# Recognition of a MoaD/ThiS family protein by a nanobody

The target was a bacterial MoaD/ThiS family protein: MKVKVKLYATFSRYHPGTLAGTPFEVELPEGSTLRDLINHLEIPESEVKVCFINARIQDLDTRLNDGDEAGIFPPVGGG

The starting nanobody, numbered sequentially along its chain, was: QVQLQESGGGLVQAGGSLRLSCAASERLSNLKSMGWFRQAPGREREFLAQIKFEGGIKYYAESVKDRTTISRDNAKNTVYLEMNNLNADDTGIYFCAARARSSRGPFFAYDYWGQGTQVTVSS

A model of the two together, with the target as the first chain:
Amino acid sequence: MKVKVKLYATFSRYHPGTLAGTPFEVELPEGSTLRDLINHLEIPESEVKVCFINARIQDLDTRLNDGDEAGIFPPVGGG
Amino acid sequence: QVQLQESGGGLVQAGGSLRLSCAASERLSNLKSMGWFRQAPGREREFLAQIKFEGGIKYYAESVKDRTTISRDNAKNTVYLEMNNLNADDTGIYFCAARARSSRGPFFAYDYWGQGTQVTVSS
């Protein structure tokens, strides 16, 4: 299944390319969760503040579906 | 030290397709991932695709996702990039890159790079 991903703020450093903040596509196994996606991107779970799927806040155990758009945010103002 | 050798570049007609190969000097299972980048003169290097070998997870730049496929052949220690519907903006040097299995760096911090192969799209 294919998911569009956007990494926000300091998480742009986990983008697979050099263009920070641009969306990218990830092809994942069926049944993958937000947690699985975060782990594939090698983002520590402890650094994740909030995730969105299709503009709705979701927890990390939420399963992804083909065509979903995921946004992943770090703590704001931390730092 | 892992060596990467790109091949399959050259002159391609607009509207055509390319298939690049990147042969690694080591088993792909000893690597975390391999990816493809390109660079046109005077522009920054652009990410195209990456494959993570554990689980076969694939990543594509949004700008090329609809016409690009990354794949692997474990028996040949080779990763491929296929891209369709080429146009003049696809002209550039295409680089293969790899992350070591032991890499602790950021996801985009590649440890090994090939020398690159030129792709030229004629109109």

All structures and outcomes below were computed by comparing predicted interfaces, and none was measured.

## Round 1: Y59N+R99I

In the starting design, the first reference, CDR2 Tyr59 packed against target Pro16, Phe24, Val26 and Leu41 and hydrogen-bonded to the His40 backbone. CDR3 Arg99 formed a salt bridge with target Glu42.

For this variant, we would expect binding to be far weaker than the reference's. No reliable pose emerged. Removing an aromatic ring and a positive charge together probably cost both nonpolar contact and electrostatic attraction.

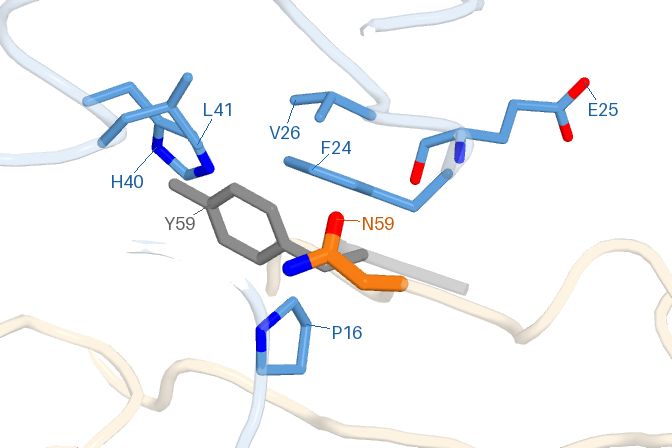
Y59N near target Pro16, Phe24, Val26, His40 and Leu41, with the old side chain gray, the new one orange and target residues blue. These views use one predicted model apiece and draw its polar contacts as dashes; the text follows the consensus of the predictions, so the two can differ.

## Round 2: K52I+F108Y

CDR2 Lys52 paired with target Glu42 and donated a hydrogen bond to the His40 backbone. CDR3 Phe108 lay against target Tyr14, His15 and Pro16.

Against the reference, this pair likely lost heavily on binding. The complex could not be modelled with confidence. Isoleucine can make neither of lysine's polar interactions, which offered a plausible explanation.

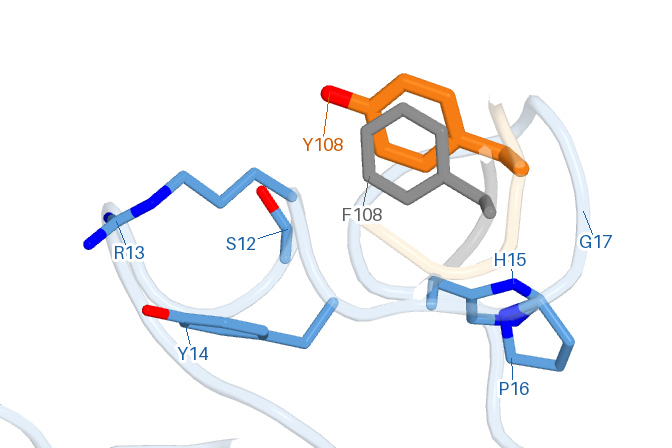
F108Y beside target Tyr14, His15 and Pro16.

## Round 3: K52H+F108Y

The same positions changed again, with histidine replacing the lysine that linked target His40 and Glu42.

The predicted result was weaker binding. Binder His52 only grazed Glu42, and Tyr108 rested on target Pro16 alone. Since F108Y was shared with round 2, histidine appeared better tolerated than isoleucine, though probably too short and too weakly charged to replace lysine.

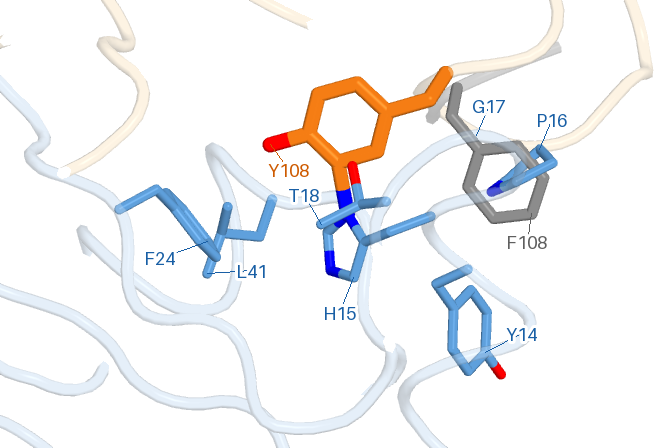
F108Y near target Tyr14, His15, Pro16 and Gly17.

## Round 4: G105I+P106Y

In CDR3, Gly105 had no persistent contact with the target, and Pro106 just brushed target Arg13.

Introduced into the reference, these mutations produced no net change in predicted binding. Binder Ile105 skimmed target Glu42, while Tyr106 found no stable partner. The extra bulk apparently had little to press against.

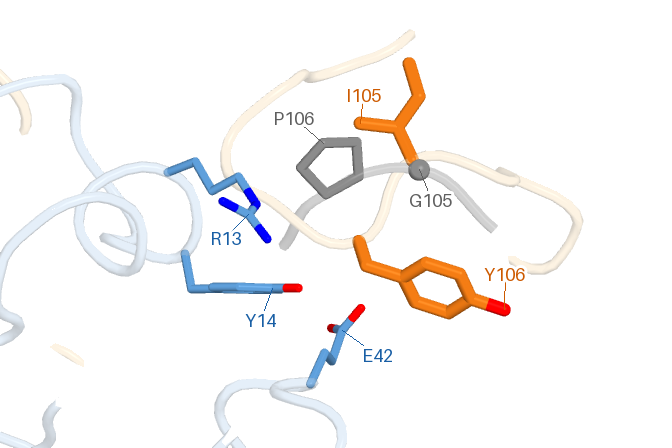
G105I+P106Y with target Arg13, Tyr14 and Glu42.

## Round 5: I57S+G105Y

CDR2 Ile57 nestled against target Leu28, Pro29 and His40, whereas binder Gly105 was essentially unengaged.

With both mutations introduced, binding was predicted to weaken sharply. The placement of the binder became uncertain. Small, polar serine probably could not cover the patch that isoleucine had occupied, although Tyr105 may also have interfered.

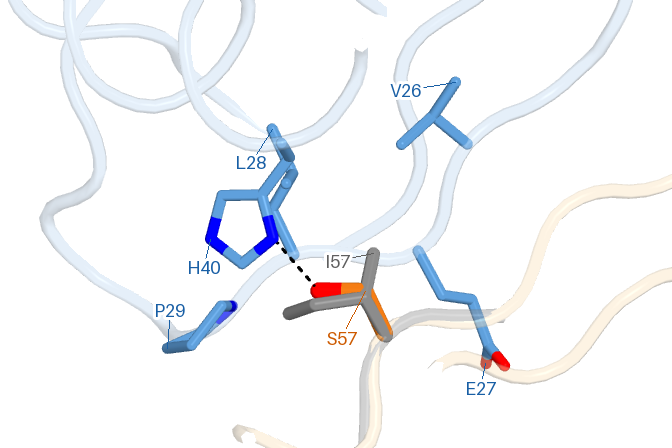
I57S near target Leu28, Pro29 and His40.

## Round 6: K58I+R99Q

CDR2 Lys58 lay against Glu27 on a target strand, their backbones hydrogen-bonded. Binder Arg99 supplied a salt bridge to target Glu42.

In binding the target, this variant was presumably far inferior to the reference. Ile58 kept its predecessor's contacts, and binder Tyr60 also settled against Glu27, but Gln99 lost hold of the target. The missing salt bridge was the likelier cause, though both mutations removed positive charge near a glutamate.

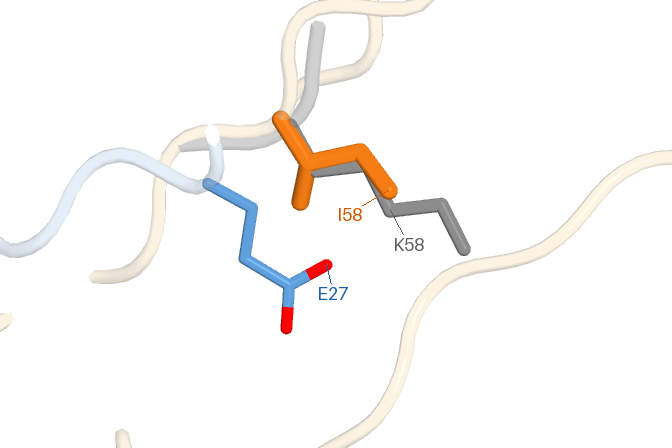
K58I beside target Glu27.

## Round 7: I57N+F107M

Binder Ile57 covered target Leu28, Pro29 and His40. CDR3 Phe107 made only glancing contact with target Tyr14 and His15.

We would expect this variant to bind much more weakly than the reference. It yielded no trustworthy pose. Asparagine is close to isoleucine in size, so polarity may have been the problem at position 57, but the effect of Met107 could not be separated.

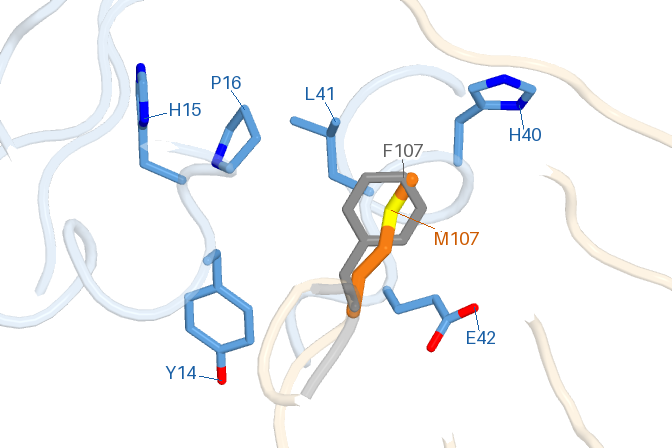
F107M near target Tyr14, His15, Pro16, Leu41 and Glu42.

## Round 8: K32N+Y59H

CDR1 Lys32 formed another salt bridge to target Glu42. Binder Tyr59 spanned the nonpolar patch around target Val26 and reached the His40 backbone.

The pair likely lost to the reference by a wide margin, and no convincing complex was found. Histidine retained a ring, but a smaller, more polar one that may have suited the patch poorly. Asparagine also gave up the charge at position 32.

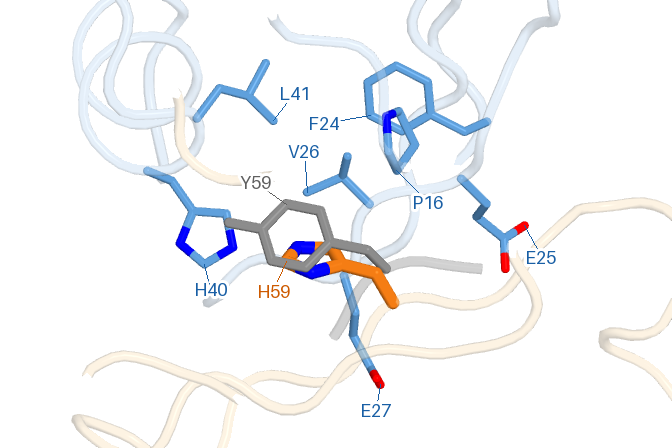
Y59H among target Pro16, Phe24, Val26, His40 and Leu41.

## Round 9: Y59M+F108Y

These mutations replaced binder Tyr59, on the Val26 patch of the target, and binder Phe108, on target Tyr14, His15 and Pro16.

What they produced, according to the prediction, was essentially unaltered binding, and the reference stood. Met59 packed against target Pro16, Val26 and Leu41 without the hydrogen bond, while Tyr108 contacted Arg13, Tyr14, Pro16 and Thr18. Nonpolar coverage thus seemed more important at position 59 than the hydroxyl, although Tyr108 may have offset a loss.

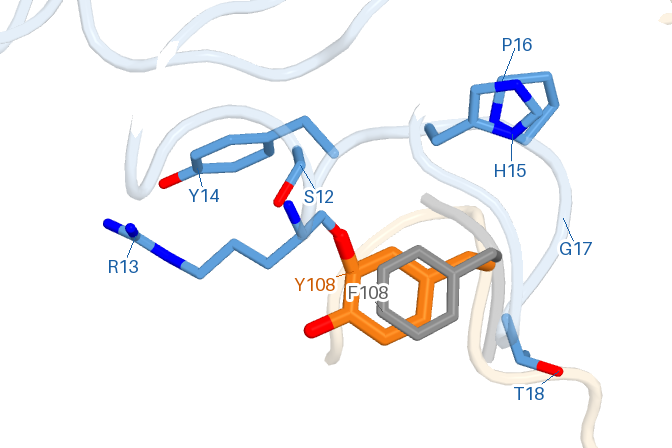
F108Y with target Arg13, Tyr14, Pro16 and Thr18.

## Round 10: K52Y+R99G

Binder Lys52 and Arg99 both paired with target Glu42, and Lys52 also bonded to the His40 backbone.

Introduced together, the mutations produced a large predicted loss in binding. No dependable pose remained. Neither replacement carries a charge, so the glutamate was presumably left poorly complemented.

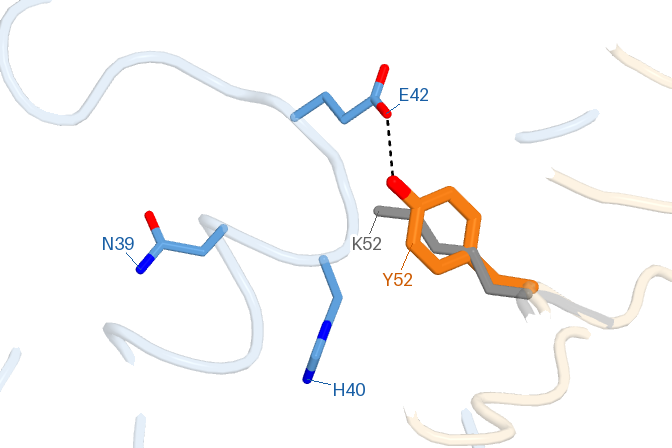
K52Y near target Asn39, His40 and Glu42.

## Round 11: S103N+F107L

In CDR3, Ser103 made no lasting contact, and Phe107 lightly touched target Tyr14 and His15.

With these mutations, binding was predicted to improve, and the variant became the reference. Asn103 stayed unengaged, but Leu107 packed against target Leu41 and Glu42. Binder Glu44 gained a hydrogen bond to target Thr18, while binder Phe47 left Gly17 and Tyr59 left Phe24 and Leu41. Compact, branched leucine may have fitted the end of the target helix better than a flat ring, though it was not tested alone.

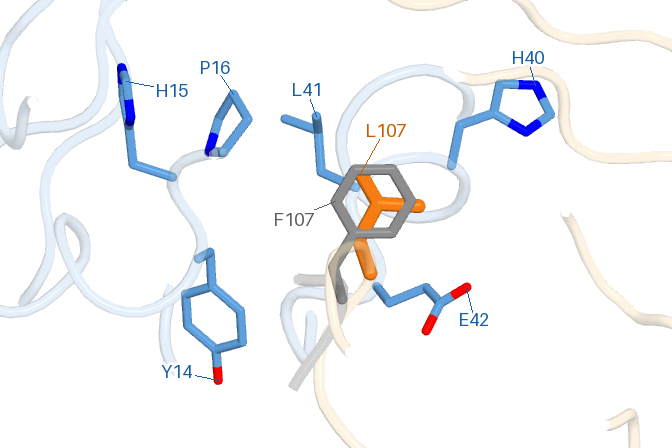
F107L with target Tyr14, His15, Leu41 and Glu42.

## Round 12: Y59K+R99K

Binder Tyr59 now touched target Val26 and bonded to the His40 backbone, and Arg99 still paired with Glu42.

This variant was presumably much inferior to the reference as a binder. Lys59 lay against target Val26 and Leu41 without the hydrogen bond, Lys99 had no steady partner, and binder Glu44 released Thr18. Charge alone seemed insufficient at position 99, perhaps because arginine's reach and broad guanidinium group were needed. A charge on the nonpolar patch may have added to the cost.

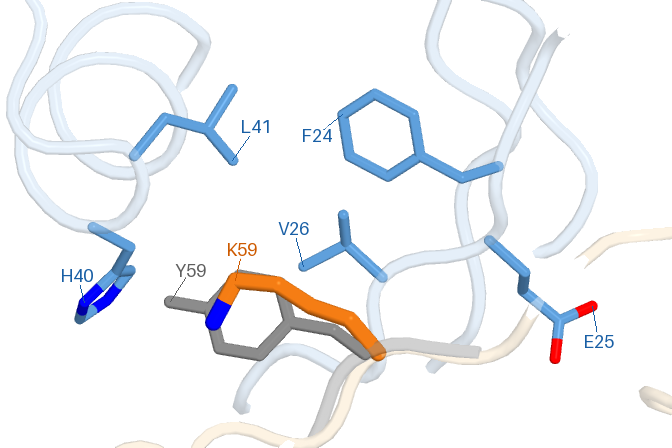
Y59K near target Val26, His40 and Leu41.

## Round 13: A100P+F108S

CDR3 Ala100 had no regular contact with the target, while Phe108 leaned on target Tyr14, His15 and Pro16.

For this variant, we would expect stronger binding, and it became the reference. Pro100 stayed off the target, and Ser108 touched only Pro16. Binder Phe47 regained target Gly17 and Tyr59 regained Pro16 and Leu41, although the Lys32 salt bridge and Glu44 hydrogen bond disappeared. Proline may have stiffened CDR3, or serine may have let neighboring residues seat more closely.

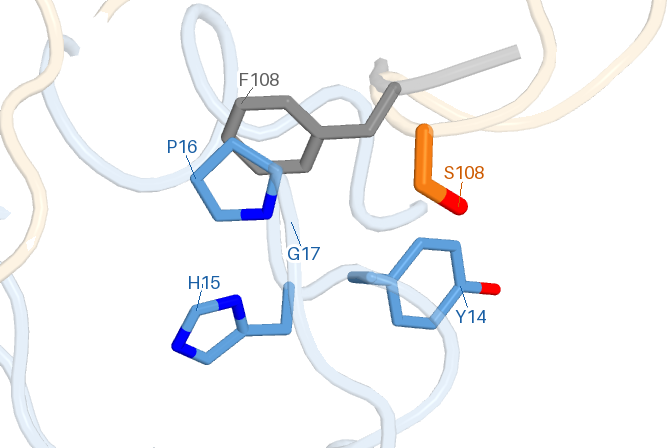
F108S beside target Tyr14, His15, Pro16 and Gly17.

## Round 14: K32R+Y59N

Binder Lys32 now scarcely reached target Glu42. Binder Tyr59 covered target Pro16, Val26 and Leu41 and bonded to the His40 backbone.

Against the reference, the pair likely lost badly on binding. Arg32 restored the salt bridge, and Asn59 contacted target Pro16 and Phe24 and hydrogen-bonded to His40. Binder Tyr110 bonded to the Pro16 backbone as Ser108 withdrew from that residue. The new polar interactions apparently could not repay the lost packing on Val26 and Leu41.

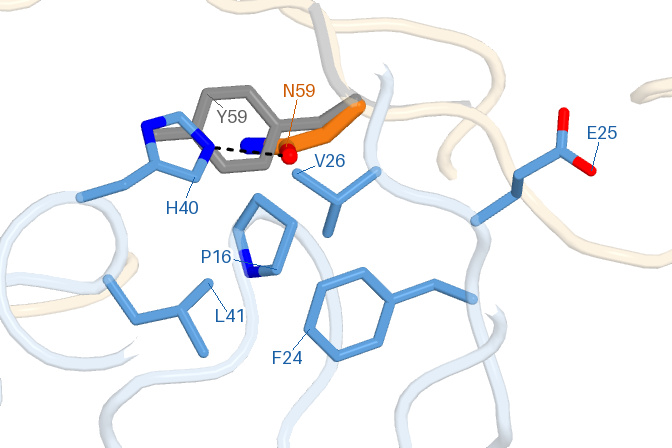
Y59N with target Pro16, Phe24, Val26, His40 and Leu41.

## Round 15: I57Y+S108M

Binder Ile57 sat against target Leu28, Pro29 and His40, and binder Ser108 against Pro16.

The predicted result was much weaker binding, with no well-defined pose. Both replacements added bulk. Because larger rings had been tolerated at position 108 in earlier designs, a poor fit of Tyr57 seemed the likelier explanation.

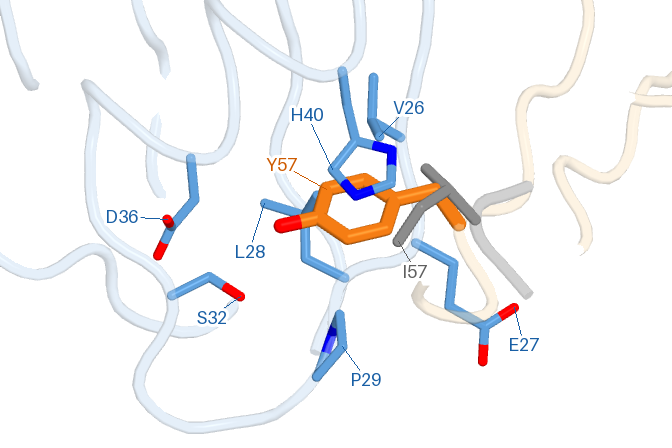
I57Y near target Leu28, Pro29, Asp36 and His40.

## Round 16: R99Y+L107F

Binder Arg99 held target Glu42, and binder Leu107 packed against Pro16, Leu41 and Glu42.

These mutations produced a steep fall in predicted binding. Neither new ring engaged the target steadily, and binder Ser108 left Pro16. Binder Lys32 recovered its salt bridge and Tyr59 touched target Phe24, but these apparently could not compensate for the two disengaged CDR3 positions.

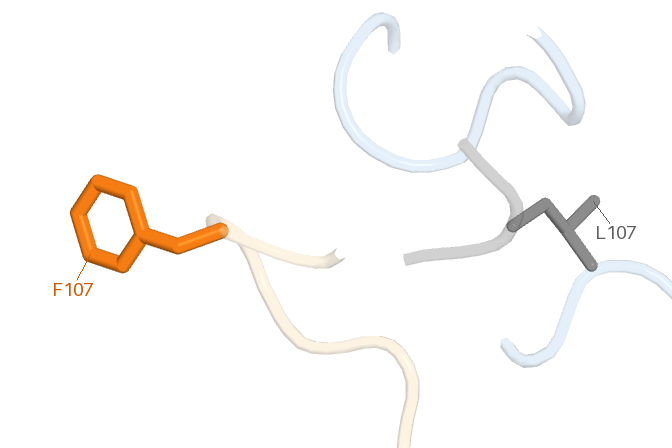
L107F, with the old binder laid onto the new pose and no target residue close enough to be drawn.

## Round 17: R104P+Y110F

In CDR3, Arg104 had no consistent target partner, and Tyr110 grazed target Pro16.

With both changes, binding was predicted to strengthen, and this variant became the reference. Pro104 brushed target Glu42, and Phe110 still only skimmed Pro16. Elsewhere, binder Phe47 gained contact with His15, Gln50 hydrogen-bonded to the Pro16 backbone, and Ser108 shifted from Pro16 to Gly17. The benefit was probably indirect, perhaps through a CDR3 shape that seated the target loop better.

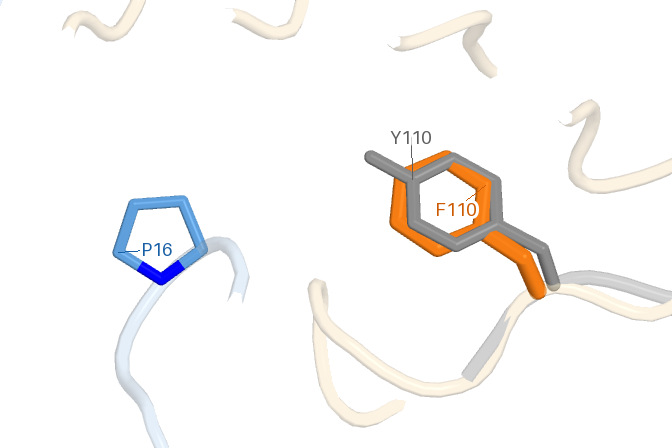
Y110F beside target Pro16.

## Round 18: P104M+L107F

Binder Pro104 lay just within reach of target Glu42, and binder Leu107 contacted Pro16, Leu41 and Glu42.

This variant presumably bound far less well than the reference. Met104 made no stable contact. Phe107 touched target Tyr14, Pro16 and Glu42 but missed Leu41, while binder Tyr59 added Phe24. Losing the Leu41 contact or proline's rigidity may have mattered, though the contacts alone did not explain so large a drop.

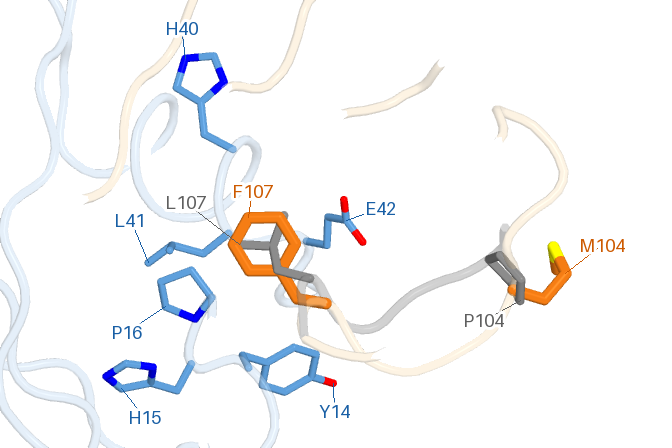
P104M+L107F with target Tyr14, Pro16, Leu41 and Glu42.

## Round 19: K52N+I57G

Binder Lys52 linked the target's His40 backbone and Glu42, while Ile57 covered Leu28, Pro29 and His40.

We would expect far weaker binding from this variant, which could not be placed reliably. Asparagine lacks lysine's reach and charge, and glycine has no side chain, so CDR2 probably lost much of its grip around His40.

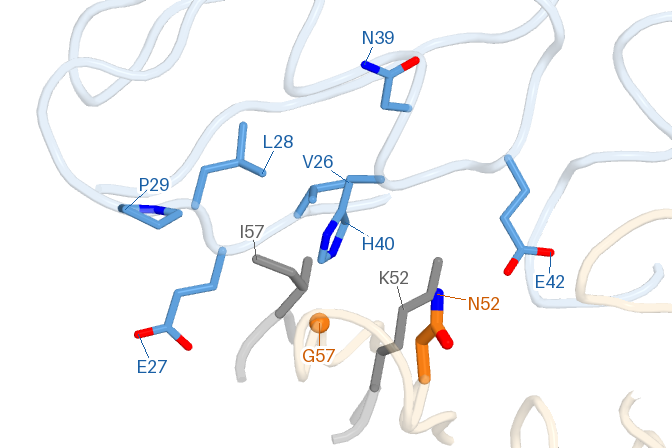
K52N+I57G near target Leu28, Pro29, His40 and Glu42.

## The final design and what the target favors

The best design came from round 17 and carried A100P+S103N+R104P+F107L+F108S+Y110F, all in CDR3. Its interface was confidently modelled, and it was predicted to bind far better than the starting nanobody.

Final sequence: QVQLQESGGGLVQAGGSLRLSCAASERLSNLKSMGWFRQAPGREREFLAQIKFEGGIKYYAESVKDRTTISRDNAKNTVYLEMNNLNADDTGIYFCAARPRSNPGPLSAFDYWGQGTQVTVSS

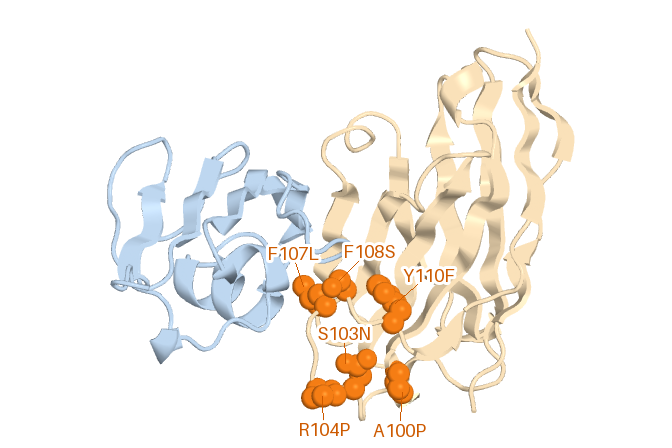
The final complex, with the target pale blue, the binder pale orange and the side chains that differ from the start as orange spheres.

Because mutations came in pairs, individual preferences remained inferences. The predictions favored binder Lys52 and Arg99 as long, positively charged partners for target Glu42, with Lys32 more dispensable. They favored a branched nonpolar residue, Ile57, against target Leu28, Pro29 and His40. Position 59 needed a sizable, mostly nonpolar side chain over target Pro16, Val26 and Leu41, either tyrosine or possibly methionine.

Along the target strands, the final model retained backbone hydrogen bonds from binder Lys58 and Tyr60 to Glu27 and Glu25, and salt bridges from binder Glu62 and Lys65 to Lys4 and Glu25. Binder Phe37, Phe47, Gln50 and Ser108 held the target loop from His15 to Gly17. In CDR3, the predictions favored leucine at 107 against target Leu41, and the best design combined it with a small residue at 108 and prolines at 100 and 104.

The predictions argued against replacing Lys52 or Arg99, even with lysine at 99, and against tiny, polar or aromatic residues at 57. They also disfavored asparagine, histidine or lysine at 59 and a return to phenylalanine at 107.